Designing a minibinder against an Acidobacteriaceae arylesterase

The target arylesterase: MRRHVPAIFIRSKAGILAALLAGCSTLPASAQHKPSAPRTQTVVCFGDSLTAGYGAAPGTSYPDFLRKALEAASYHATILNQGISGNTTKDGVSRVANIIAEHPSLVLLEFGANDGLRGQPVDGIQRNLVTMIEALQHAHIKVLLLGMQLPPNLGPDYVKPFDAMYPALAARYKLRLVPFLLKDVYGHDELMSADSMHPNGAGYAQVARNVLPFVEPLLEK

The starting minibinder, 87 residues long: MKVKLEYENAEDLREKAEEKYKELLEEYEKEKDEPGAKEKYRDKFMEIPEEYKKEYKKLKKEDPGNKELDIQSEKFKDFKIKHSKLQ

The two are predicted to dock like this:
């Protein structure tokens, strides 16, 4: 029932060394050749309802599916979901110091949809994104920018400059960019909740598939 | 569940859904500054689109070629986008 293996500890060597040895903690037989400590990295998913998983059951947000995919691919990373439904880029600015305090290796930055749906001036949205990106980079935190596109029925005079922010910021700050977070989700009713705005659980699984190829190169195995 | 839409045709279905949504929005505006109001109303606002989707599926099954139903469904989608400030 229990794998209690009494190690005859060992001695010695603390290894190689105790011999010589310089401080030996007693450990199981495998202690003679220890692998390097696992590389543990913290990835913070920082955003709004699309990060929080609104419209889907608990445990079926895109960060939940991303965590499972990274585990299956043998990455050693902690995934923190810092999505808050309804947040704008201004709200993100107010919280970014708390994100930095988590000491993440990588932030997945996902804001702007609520600003755009409310018709906020694009210049202001962009300045808030700049503030967050610069704060994160100044703290030496990698940033993956998650790109948004607004529904076309909001009009091309607003949609075009809004959508263009994300590749422009990625180029300016040399960030990797997921070009469209909701690629293969938006417009697919079977992947959307009834509000036609948020994915359902299956939709968030597809969002995680859109994101995963951009995350993997930024992590260490 | 608690929301029922009583309607005569596809256009009426959409109009009733939009009417219920606007009524709920007025109710929310009275309470929006109360603690927990967004959470309380988030589920209520989802009930209306869920009931619409149920009735849409029923009507579409009865008449798969119903162009008027599709036109009205797109209008409701536009309405939901324009009134999504509550999310």
């Amino acid at each position: 029932m229990r794998r209690h293996v009494p190690a005859i500890f060992i001695r010695s060597k603390a290894g190689i060394l105790a011999a010589l040895l310089a401080g030996c903690s007693t450990l199981p037989a495998s202690a003679q050749h220890k692998p390097s400590a696992p590389r543990t990295q913290t990835v913070v998913c920082f955003g709004d309802s699309l990060t929080a998983g609104y419209g889907a059951a608990p445990g079926t947000s895109y960060p939940d599916f991303l965590r499972k995919a990274l585990e299956a691919a043998s990455y050693h990373a902690t995934i923190l979901n810092q999505g808050i439904s309804g947040n704008t880029t201004k709200d993100g600015v107010s919280r970014v110091a708390n994100i930095i305090a988590e000491h993440p290796s990588l932030v997945l930055l996902e804001f702007g949809a609520n600003d755009g749906l409310r018709g906020q001036p694009v210049d202001g949205i962009q300045r808030n994104l700049v503030t967050m990106i610069e704060a994160l980079q100044h703290a030496h935190i990698k940033v993956l920018l998650l790109g948004m596109q607004l529904p076309p029925n909001l009009g091309p005079d607003y949609v075009k400059p809004f959508d263009a922010m994300y590749p422009a910021l990625a180029a300016r700050y040399k960030l990797r960019l997921v070009p469209f977070l909701l690629k293969d989700v938006y417009g697919h009713d079977e992947l959307m909740s009834a509000d036609s705005m948020h994915p359902n659980g299956a939709g968030y699984a597809q969002v995680a598939r859109n994101v995963l190829p951009f995350v993997e190169p930024l992590l260490e195995k | 569940m608690k929301v029922k839409l009583e309607y005569e045709n596809a256009e009426d279905l959409r109009e009733k859904a939009e009417e219920k949504y606007k009524e709920l929005l007025e109710e929310y505006e009275k309470e929006k500054d109360e603690p927990g109001a967004k959470e309380k109303y988030r589920d209520k606002f989802m009930e209306i689109p869920e009931e619409y989707k149920k009735e849409y599926k029923k009507l579409k099954k009865e008449d798969p070629g119903n162009k008027e139903l599709d036109i009205q469904s797109e209008k409701f989608k536009d309405f939901k986008i324009k009134h999504s400030k509550l999310q």

The site is mostly loop, taking in the target's Y54, G55, S85, G86, P151, Y186 and M192 through H198, while its helices supply N114, L117, R118, N153, L154 and D189. All structures and changes in binding here are computed, not measured. Each mutant is built on the best design so far, the baseline, and compared with it. The first baseline is the starting design, which the modelling cannot place reliably on the target.

1. Against the target, P49->A makes for a better binder, by prediction. The binder now settles into a pose, with A49 of its second helix resting against target A194. Proline lacks the amide hydrogen a helix needs, so alanine probably regularizes this stretch while offering a small nonpolar surface. The edit is carried forward.

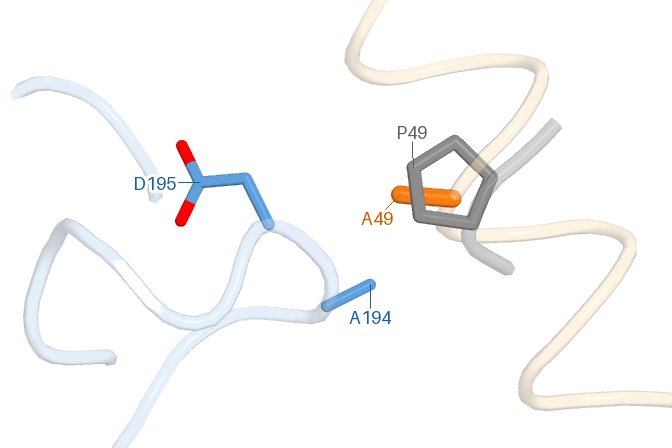
P49->A beside target A194 and D195, with the old side chain gray, the new one orange and target residues blue. These views use one predicted model apiece and draw its polar contacts as dashes; the text follows the consensus of the predictions, so the two can differ.

2. The binder with E50->K/K82->F/K85->Y/Q87->E should bind far less avidly than the baseline. No dependable pose survives. In the baseline, E50 lies against target A194, K82 grazes N153 and L154, and the tail residues K85 and Q87 reach target R118. All four edits alter charge, and none can be singled out. The baseline stays.

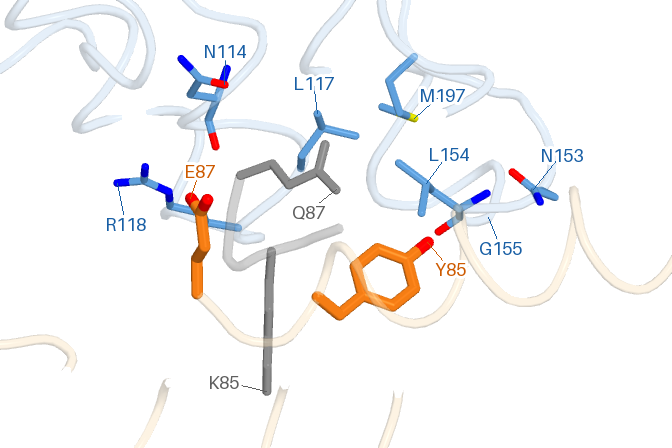
Q87->E and K85->Y, laid onto the earlier pose, near target N114, L117, R118 and M197.

3. Q87->L probably gives a better binder. The terminal glutamine only brushes the target around N114, R118, M197 and H198, whereas the leucine's backbone hydrogen-bonds to R118. Since that bond comes from the main chain, the nonpolar side chain may help indirectly, by settling the tail. This becomes the baseline.

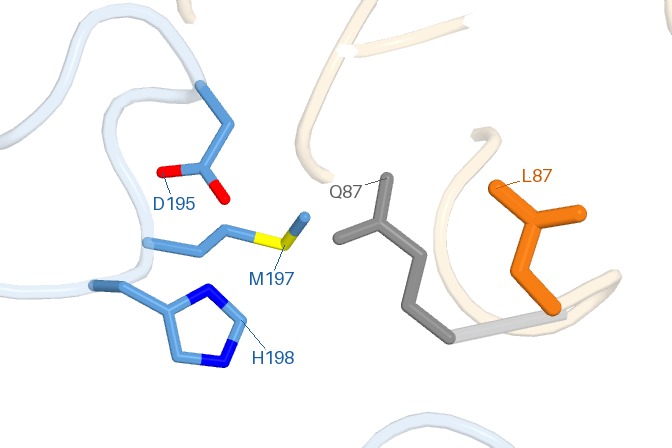
Q87->L near target D195, M197 and H198.

4. Predicted binding after R42->K is reduced. In helix 2, the lysine keeps the backbone hydrogen bond and packing with target Y54 but loses arginine's contact with target S85. The charge is the same, so arginine's reach and broad guanidinium group seem to matter. R42 stays.

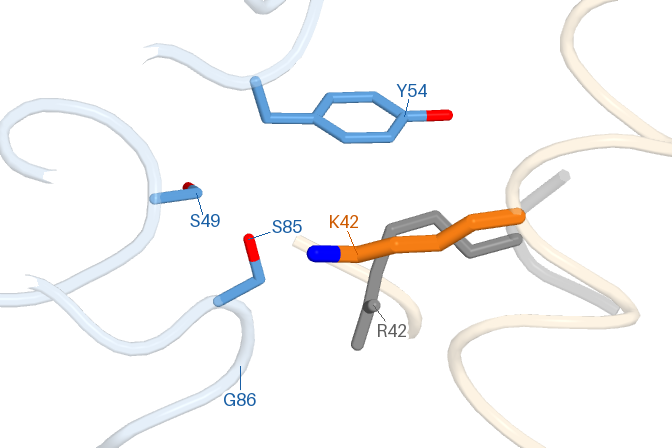
R42->K near target Y54, S85 and G86.

5. My guess is that I81->P greatly weakens binding. I81, in helix 3, sits against target P151 and L154, and the proline trades these for M197. It likely both bends the helix and uncovers a hydrophobic patch. The edit is dropped.

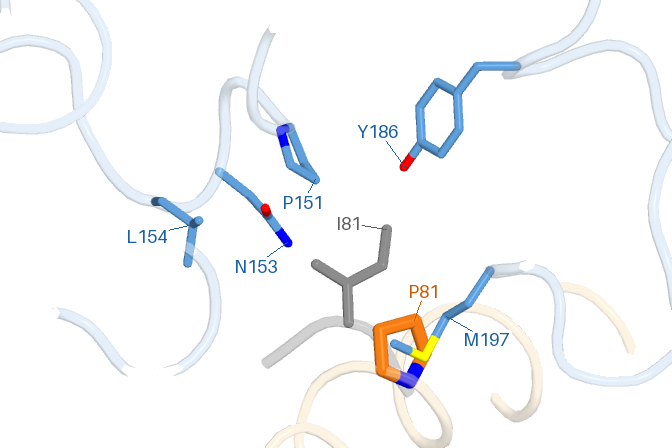
I81->P among target P151, N153, L154 and M197.

6. K38->E/F45->L makes for a better predicted binder. Both edits lie in helix 2. K38 holds a positive charge close to target R118, and glutamate turns that repulsion into a salt bridge. Position 45 has no lasting target contact as either residue. Elsewhere, the backbone of L87 gains a hydrogen bond to target N114, and I81 leaves L154. The charge reversal is the natural explanation, though it is never tested alone. Both edits are kept.

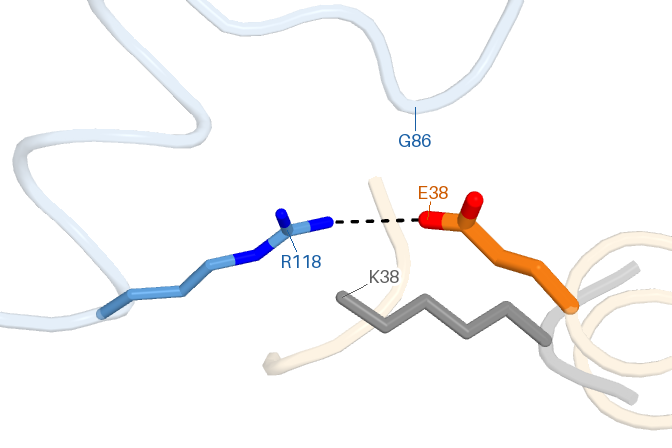
K38->E near target G86 and R118.

7. With E8->K, the binder should bind about as avidly as the baseline. Neither side chain at this loop position engages the target, which is presumably why the charge makes no difference. E8 is retained.

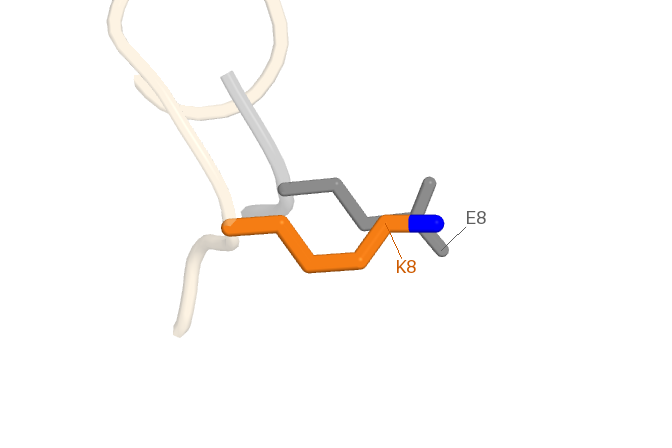
E8->K, with no target residue close enough to be drawn.

8. R42->Y/M46->Y is probably a much worse binder. Y42 only grazes target Y54, giving up the backbone hydrogen bond and the contact with target S85. Y46 keeps methionine's partners, target Y54, S193 and D195, and adds G55. In the tail, S84 leaves target M197 and L87 loses its main-chain bond to target G86, although D78 gains a hydrogen bond to N153. Two rigid rings a helical turn apart may disturb the fit. Neither is kept.

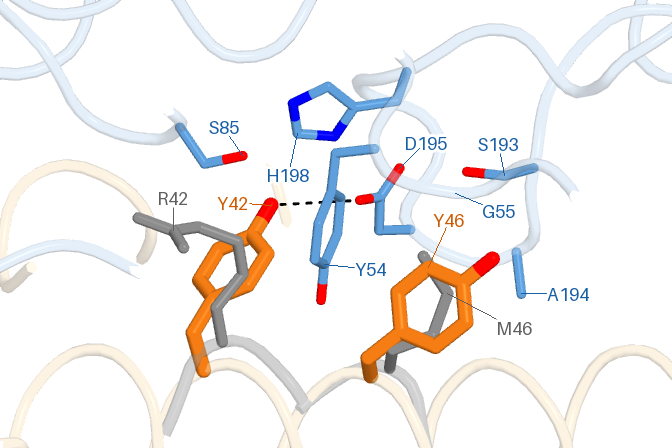
R42->Y and M46->Y near target Y54, G55, S85, S193 and D195.

9. Binding after K80->I is, tentatively, unchanged. The helix 3 lysine hydrogen-bonds to target S196 and the backbone of A194, while isoleucine keeps only the packing against D195. Its neighbours appear to compensate, with K77 meeting target S196 and both D78 and I81 engaging N153. The baseline stands.

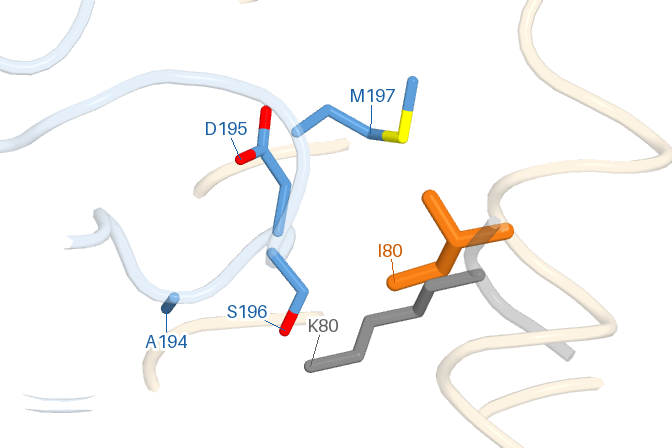
K80->I beside target A194, D195, S196 and M197.

10. I expect M46->V to weaken binding sharply. Methionine spans target Y54, S193 and D195, but valine reaches only Y54. R42 also loses its backbone bond to Y54 and comes near the like charge of target R118, while L87 shifts from target G86 and N114 toward D195 and H198. A short, β-branched side chain seems unable to bridge the two target loops. M46 stays.

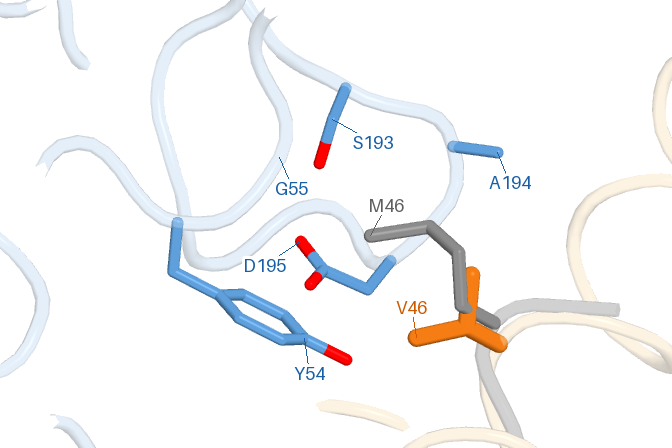
M46->V near target Y54, S193 and D195.

11. Against the target, L87->M leaves predicted binding about the same. Methionine reproduces leucine's backbone bonds to target G86 and N114 and its packing against L117, M197 and H198, though the binder's S84 slips off M197. This pocket appears to accept either hydrophobic chain. Leucine is retained.

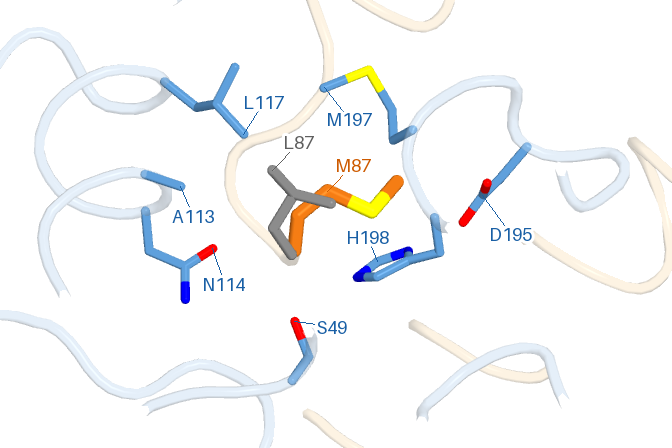
L87->M among target N114, L117, M197 and H198.

12. The binder with R42->Q/I81->A/K85->G/L87->I should bind less avidly than the baseline. Like lysine before it, Q42 holds target Y54 but misses S85. A81 gives up firm packing against target P151 and M197, G85 loses the backbone bond to R118, and I87 merely skims N114. New contacts from M46 to target A194 and from K82 to N153 evidently do not make up for this. Any of the edits could contribute, and all are dropped.

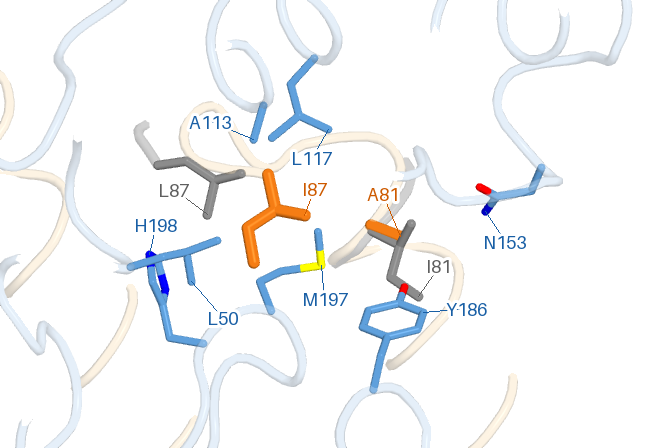
L87->I and I81->A near target L117, N153, M197 and H198, with the old binder laid onto the new pose.

13. E38->A/D43->E/A49->Y/K77->L probably gives a worse binder. The salt bridges from E38 to target R118 and from K77, in helix 3, to target D189 disappear, as does the hydrogen bond from D43, in helix 2, to target Y54. Y49 extends from target A194 onto D195, while L87 loses N114 and L117. The lost polar pairings are a plausible cause, but the edits cannot be separated. The baseline is unchanged.

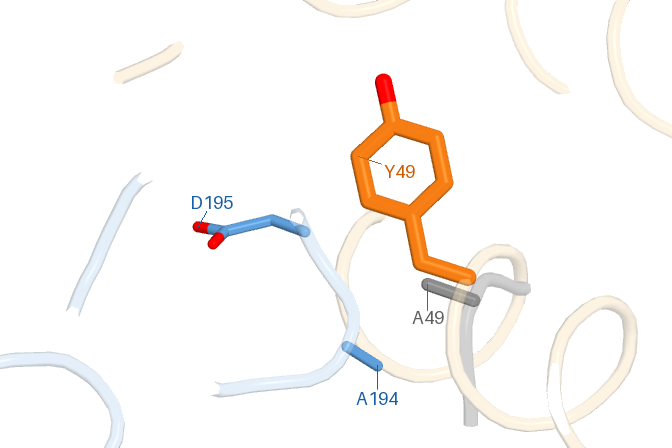
A49->Y beside target A194 and D195.

14. Predicted binding after S73->H/K80->I/S84->P/K85->E is improved. H73, in helix 3, comes just within reach of target D189. I80 sheds lysine's hydrogen bonds, and K77, D78 and I81 gain the same contacts as in mutant 9. In the tail, P84 lies against target L117 and R118, whereas serine met M197. E85 keeps the backbone bond to R118 and brings a complementary charge. The cost is the E38 salt bridge and the bonds from L87 to target G86 and N114. Since K80->I was neutral alone, I suspect a stiffer, more acidic tail helps, though no mutant isolates it. All four edits are carried forward.

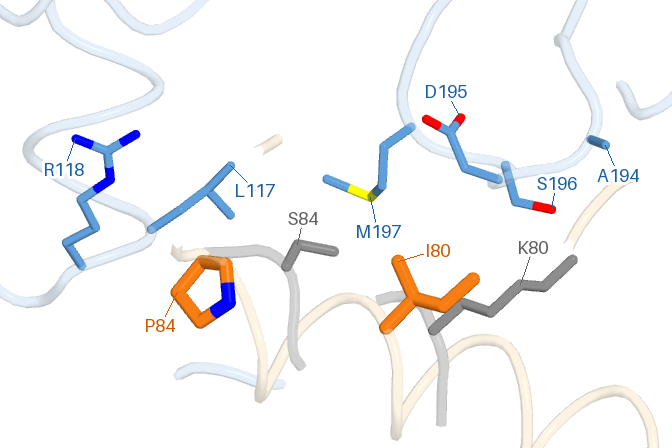
K80->I and S84->P near target L117, R118, D195 and M197.

15. My guess is that E50->M leaves binding essentially unchanged. Both side chains rest against target A194 from helix 2, suggesting that this contact uses their aliphatic portion and needs no charge. E50 stays.

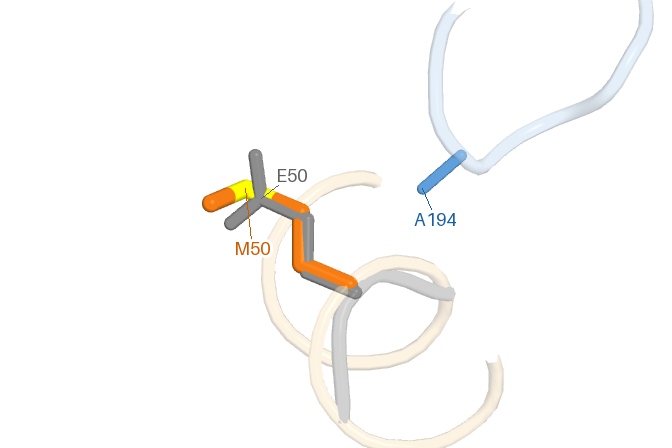
E50->M beside target A194.

16. M46->Y, this time alone, makes for a worse predicted binder. Tyrosine keeps target Y54, S193 and D195, adds G55 and A194, and hydrogen-bonds to the A194 backbone, while L87 loses H198. The contacts do not really explain the result, though a rigid ring may fit less comfortably than flexible methionine. The edit is dropped.

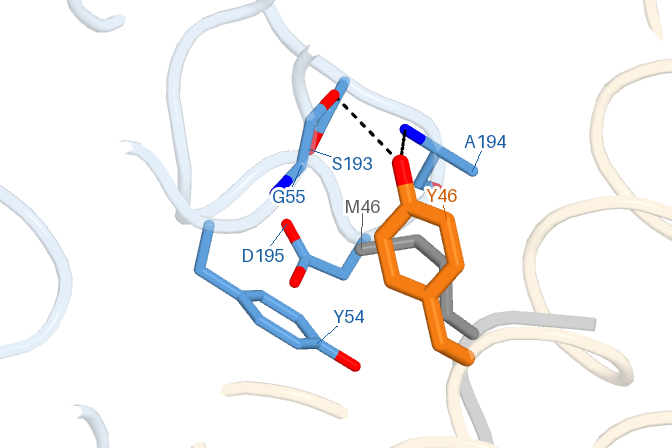
M46->Y among target Y54, G55, S193, A194 and D195.

The best design overall is mutant 14, carrying K38->E/F45->L/P49->A/S73->H/K80->I/S84->P/K85->E/Q87->L. It has a confidently modelled interface and is predicted to bind far better than the start.

Its sequence: MKVKLEYENAEDLREKAEEKYKELLEEYEKEKDEPGAEEKYRDKLMEIAEEYKKEYKKLKKEDPGNKELDIQHEKFKDFIIKHPELL

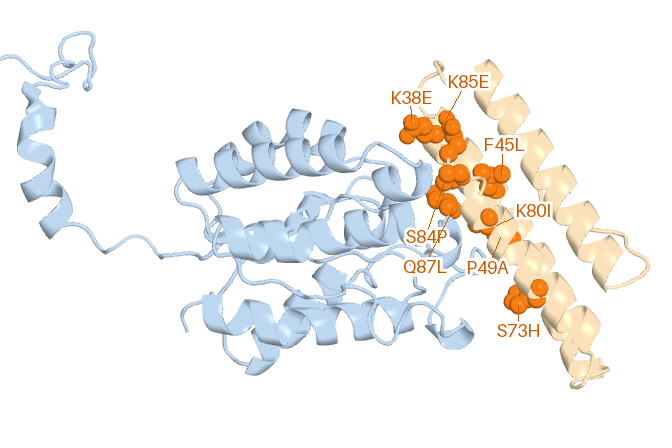
The final complex, with the target pale blue, the binder pale orange and side chains that differ from the start as orange spheres.

The predictions favor a binder that holds this site with two helices and a tail. On helix 2, they favor arginine at 42, reaching target Y54 and S85, and a long, flexible methionine at 46, bridging Y54 to S193 and D195. D43 adds a hydrogen bond to Y54. Around target A194, alanine suits position 49, glutamate or methionine serves at 50, and K53 packs alongside while bonding to the backbone of target D189.

On helix 3, the preferred design sets a hydrophobic isoleucine at 81 against target P151, N153, L154 and M197, with D78 bonded to N153 and K77 against S196. Its tail puts P84 against target L117 and R118, bonds the backbone of E85 to R118, and ends in a hydrophobic residue beside M197 and H198, where leucine and methionine fared alike. Acidic residues appear preferable to lysine near target R118, although that evidence comes from combined edits.

The predictions argue against proline at helical positions 49 and 81, lysine in place of R42, and either valine or tyrosine in place of M46, even where the larger residue makes more contacts.